Designing a minibinder against a Gordonia Ig-like protein

The target is a bacterial Ig-like domain-containing protein from Gordonia.

Target sequence: MTAALAAGAGAVTIALAAPASATVDVPQATPGLGGKFATTCTYDIAVPVSGVGATNPVTLRDGSVTVGTVVPVAGKATFKWTPSTAGSHNLTAIQFRNPFSPSVKTLSNIPVSQGLNLGSLCLAL

Starting binder: SSSESIEEFQEKAIDTIVDFLQNDNDDDDTPLARRRRAAKAGGDIIDFDFTSEELLLLLALAA

All structures and binding effects here are computed predictions, and experiments might show something different.

1. Is F9D a good idea or a bad idea for binding? Result: a bad idea, as predicted binding drops. In the binder's first helix, Phe9 rests against target Phe100, while aspartate finds no lasting partner. Losing that aromatic contact seems to outweigh a new salt bridge from binder Glu11 to target Arg61. The starting design remains the current lead.

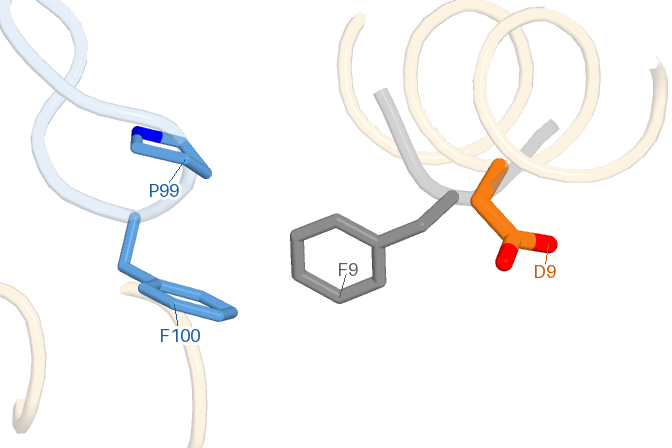
F9D near target Pro99 and Phe100, with the old side chain gray, the new one orange and target residues blue. These views use one predicted model apiece and draw its polar contacts as dashes; the discussion ignores those that don't recur across predictions.

2. Are F9D, Q22E and F50Y expected to increase affinity? Result: no, a decrease is expected. Binder Glu22 trades contact with target Gly63 for a hydrogen bond to Asn90, and binder loop residue Tyr50 adds a backbone bond to target Ser101. But position 9 again loses target Phe100, which may be enough to explain the decline.

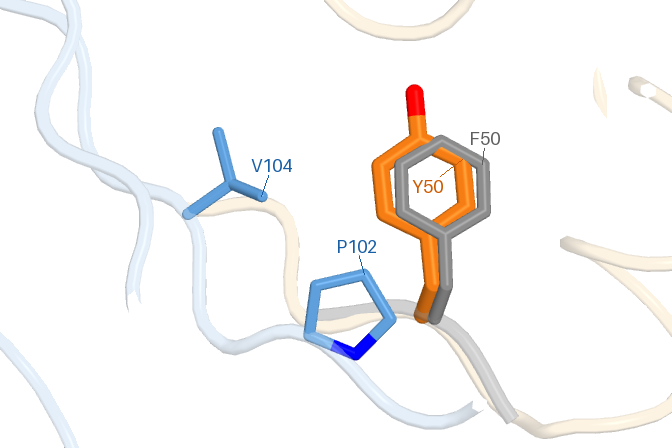
F50Y beside target Pro102 and Val104.

3. What do Q10F, Q22L and D44Q do to binding? Result: they are predicted to impair it. Binder Leu22 and Gln44 add contacts with target Asn90 and Leu107, respectively. However, phenylalanine cannot replace binder Gln10's hydrogen bond to the target Pro99 backbone. Binder Phe9 also leaves target Phe100, and binder Phe50 loses its backbone bond to target Pro102.

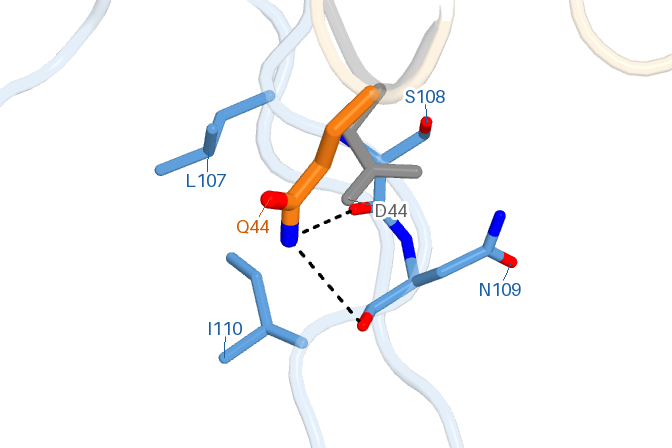
D44Q beside target Leu107, Ser108, Asn109 and Ile110.

4. Are I6M, I14L and D15S a good idea? Result: no, modelled binding drops. Along the first helix, Met6 gains fuller contact with target Pro99. Target Arg61, though, loses both its contact with binder position 14 and its salt bridge to binder Asp15, a plausible joint cause.

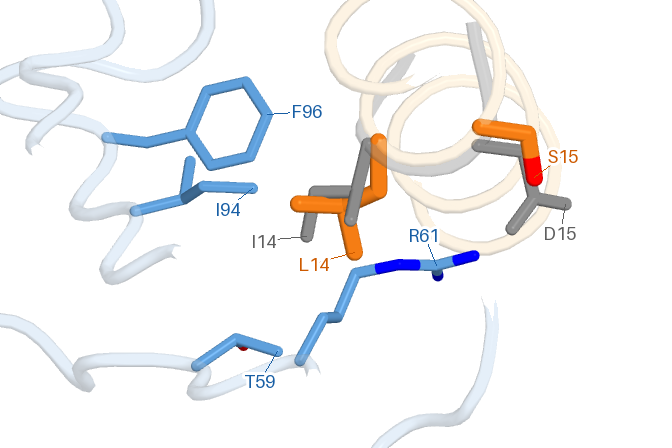
I14L and D15S near target Thr59, Arg61, Ile94 and Phe96.

5. Should S52E raise affinity? Result: no, little change is expected. In the binder's third helix, serine and glutamate both lie against target Phe100, and the added charge finds no partner. The starting design still leads.

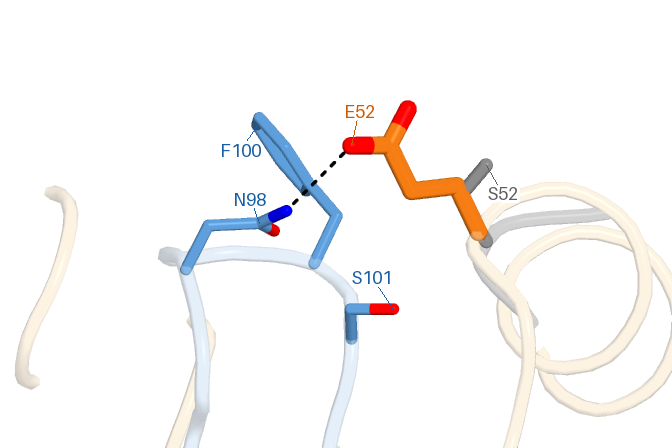
S52E near target Asn98, Phe100 and Ser101.

6. How do Q22E, D44N and S52P affect binding? Result: there is essentially no predicted effect. Binder loop residue 44 loses its hydrogen bond to target Asn109 but keeps its backbone bonds to Ser108. Binder positions 22 and 52 now only graze the target, suggesting that their earlier contacts contribute little. None of these substitutions is kept.

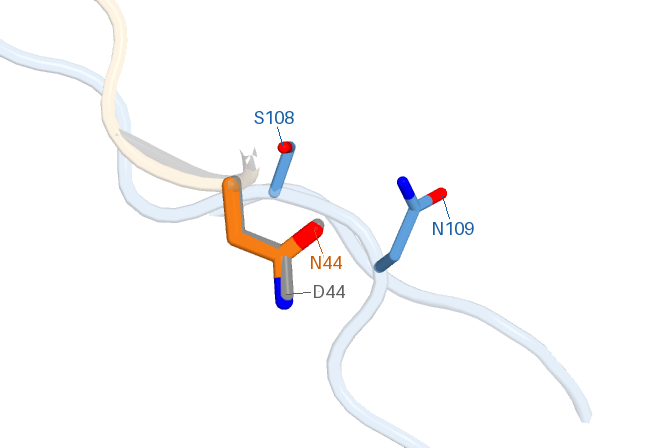
D44N beside target Ser108 and Asn109.

7. S2P: good idea or bad idea? Result: a good idea, as predicted affinity rises. Neither serine nor proline makes lasting target contact from this loop near the binder's N terminus, so the contacts do not explain the gain. This design becomes the current lead.

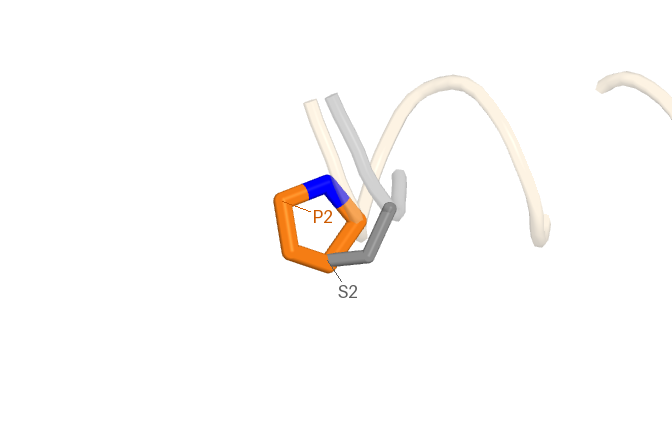
S2P, with no target residue close enough to draw.

8. Are F9Y, Q10M and V18E expected to strengthen binding? Result: no, a large decrease is expected. Binder Tyr9 keeps target Phe100 and bonds to the Pro99 backbone, while binder Met10 loses glutamine's bond there. Binder Val18 sits against target Arg61, but glutamate hardly reaches it despite the opposite charge. Binder Asp44 and Ser52 lose contacts too. Position 18 may need a nonpolar side chain, though its effect is not isolated.

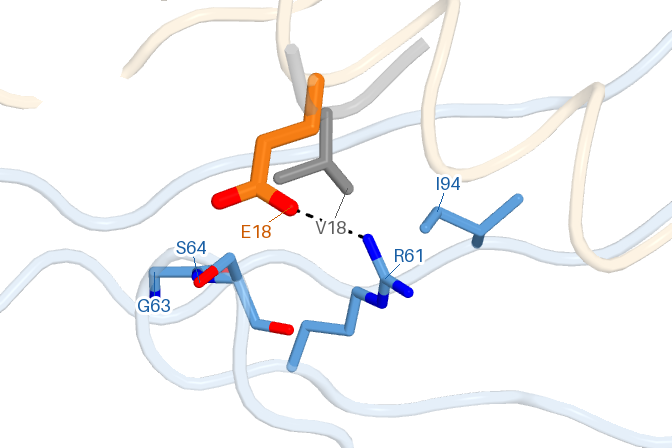
V18E near target Arg61, Gly63, Ser64 and Ile94.

9. What do D26E, D47S and S52E do to binding? Result: they are predicted to improve it. On the binder's strand, Ser47 gives up aspartate's salt bridge to target Lys105 but stays against that residue. Binder loop position 26 still has no stable target contact, and binder Glu52 keeps target Phe100 while losing a backbone bond to Ser101. These contacts offer no clear reason for the gain. All three substitutions join S2P in the current lead.

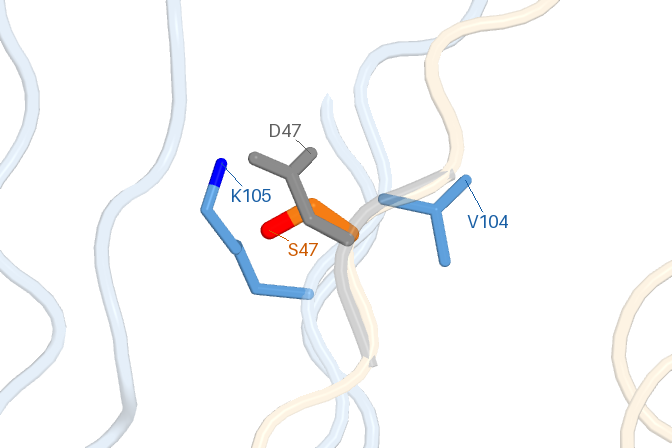
D47S beside target Val104 and Lys105.

10. Is F50L a good move or a bad one? Result: a good one, with higher computed affinity. Leucine keeps the backbone bonds to target Arg97 and Pro102 and adds one to Ser101. It no longer reaches target Val104, which binder Phe48 now covers. The smaller hydrophobic side chain may let the loop settle more snugly. F50L joins the current lead.

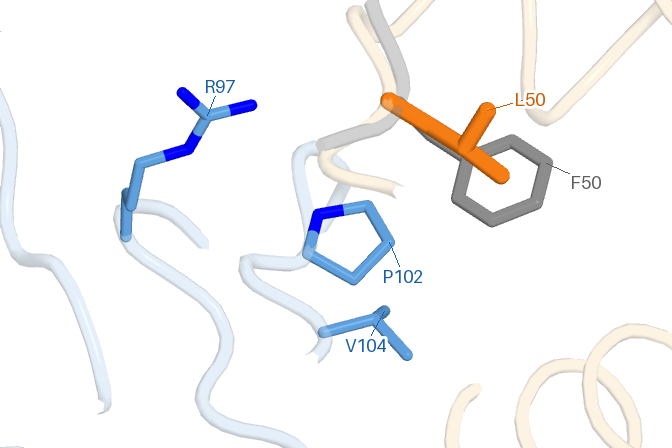
F50L near target Arg97, Pro102 and Val104.

11. Should Q10L, I14T and E52M increase affinity? Result: no, a decrease is expected. Binder Leu10 reaches target Phe100 but loses the hydrogen bond to Pro99. The smaller, more polar binder Thr14 loses target Thr59 and Phe96. These losses probably outweigh binder Met52's added contact with target Pro99.

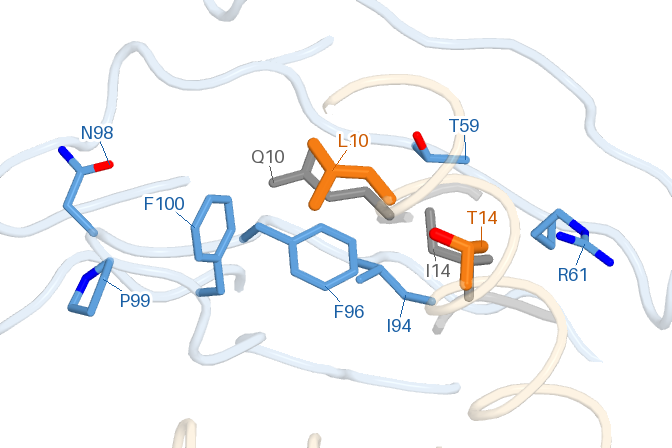
I14T and Q10L near target Thr59, Arg61, Ile94, Phe96, Pro99 and Phe100.

12. What does E52G mean for binding? Result: there is no appreciable predicted effect. Glycine gives up contact with target Phe100 and forms a backbone bond to Ser101, while binder Leu50 loses its own bond there. The side chain at position 52 appears dispensable, although the current lead keeps glutamate.

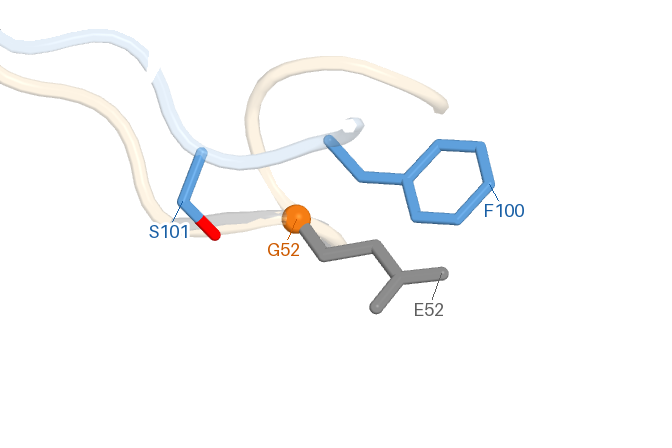
E52G beside target Phe100 and Ser101.

13. Q10F, G43Q and E52H: good idea or bad idea? Result: a bad idea, as predicted binding falls. Binder His52 and Asp49 gain polar contacts with target Phe100 and Arg97, respectively, while binder loop position 43 still only skims target Ser108. Binder Phe48 loses its packing against target Val104, and position 10 loses its bond to target Pro99. Every design replacing Gln10 so far fares worse, which implicates that bond, though always alongside other substitutions.

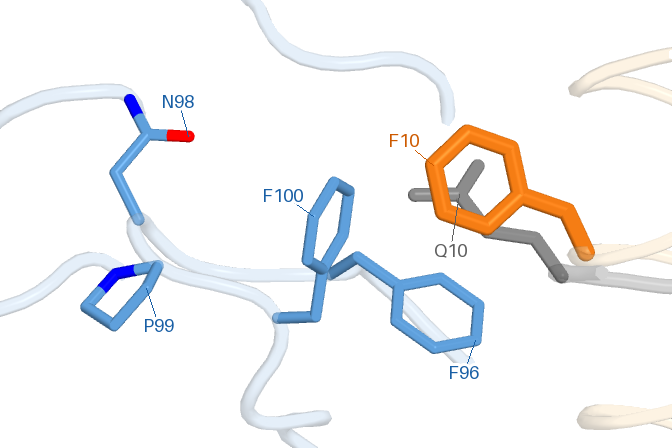
Q10F near target Phe96, Asn98, Pro99 and Phe100.

14. Is D15N expected to raise affinity? Result: no, it is expected to stay about level. Binder Asp15's salt bridge to target Arg61 becomes a hydrogen bond, so a neutral polar partner seems sufficient. The current lead is unchanged.

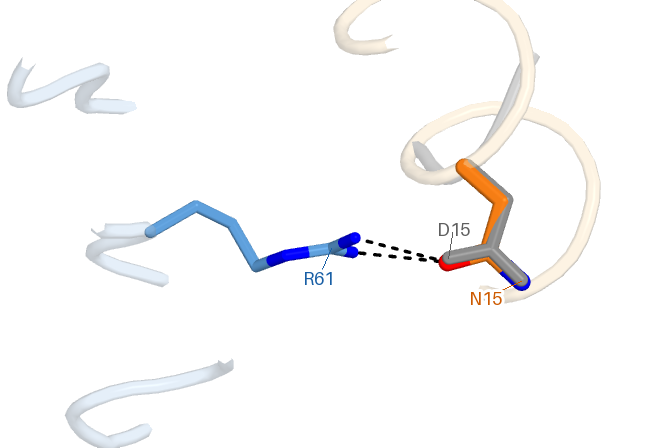
D15N beside target Arg61.

15. How does D15T affect binding? Result: the predicted effect is negligible. Threonine also hydrogen-bonds to target Arg61, again suggesting that the charge is optional. Binder Ser47 loses a hydrogen bond to target Lys105 without evident cost. Asp15 stays in the current lead.

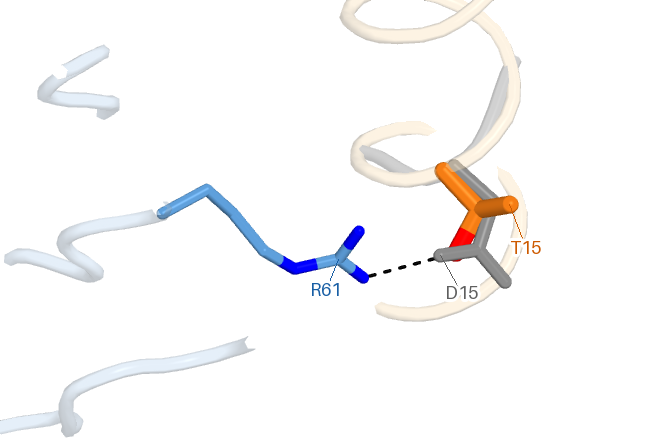
D15T beside target Arg61.

16. Is Q22S a good idea or a bad one? Result: neither, as modelled binding holds steady. In the first helix, Gln22 only brushes target Gly63 and Ser64, so the shorter serine probably has little to lose by falling out of reach. The substitution is not kept.

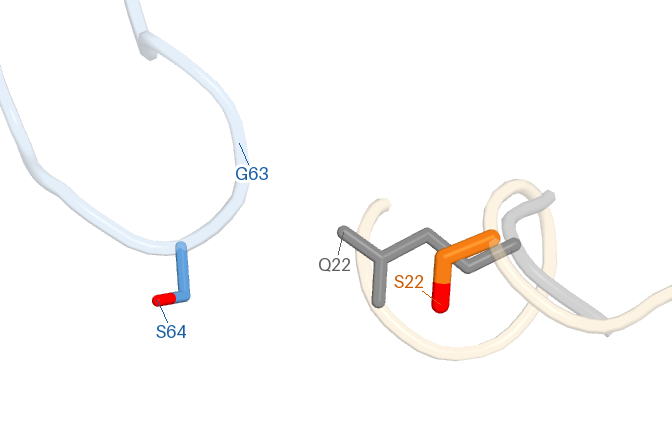
Q22S near target Gly63 and Ser64.

17. Should L55F strengthen binding? Result: no, weaker binding is expected. From the third helix, Leu55 nestles against target Phe100 and Pro102. Phenylalanine keeps both and adds target Phe96, but binder Gln10 loses its bond to target Pro99. The bulkier ring may crowd that part of the interface.

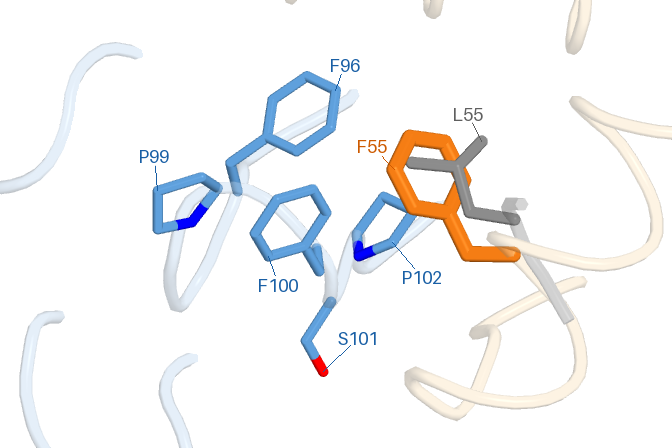
L55F among target Phe96, Pro99, Phe100, Ser101 and Pro102.

18. What does E11R do to binding? Result: it has essentially no predicted effect. Neither side chain holds a target contact from this first-helix position, which may be why reversing the charge matters so little. The current lead stands.

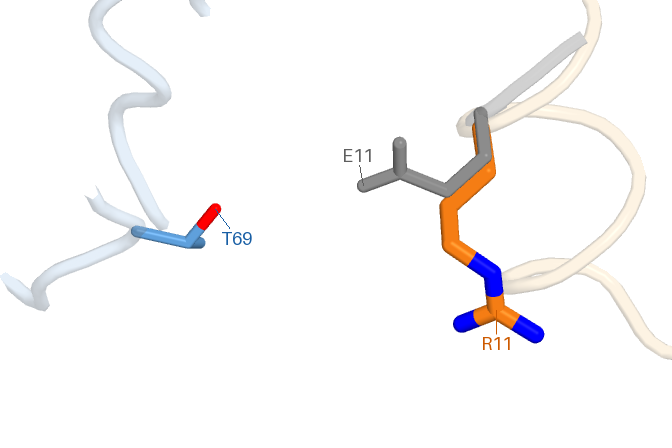
E11R near target Thr69.

The best design overall carries S2P, D26E, D47S, F50L and S52E. It is predicted to bind far better than the start, with a confidently modelled interface.

Final binder: SPSESIEEFQEKAIDTIVDFLQNDNEDDDTPLARRRRAAKAGGDIISFDLTEEELLLLLALAA

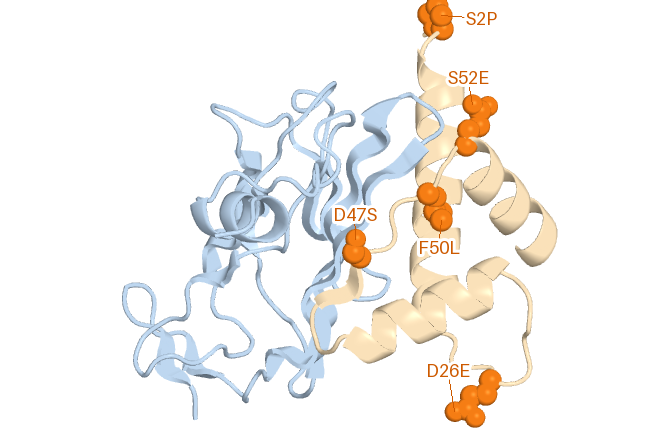
The final complex, with the target pale blue, the binder pale orange and side chains that differ from the start as orange spheres.

What does this target want from a binder? The predictions favor nonpolar cover for target Ile94, Phe96, Phe100, Pro102 and Val104, supplied by binder Phe9, Ala13, Ile14, Ile17, Phe48, Leu50 and Leu55. Fit seems to matter more than bulk, since leucine beats phenylalanine at both 50 and 55.

The favored design also pairs the backbone of binder residues 44, 46, 48 and 50 with target Ser108, Thr106, Val104 and Pro102. Binder Gln10 bonds to the target Pro99 backbone. Target Arg61 lies against binder Ile14 and Val18 and appears content with either a charged or a neutral hydrogen-bonding partner at binder position 15. Binder positions 11, 22 and 52 look tolerant, and 47 need not be acidic.

The predictions argue against aspartate at binder position 9 and extra bulk at 55. More tentatively, because the evidence comes from combined substitutions, they discourage making position 10 nonpolar, replacing Ile14 or putting a charge at 18.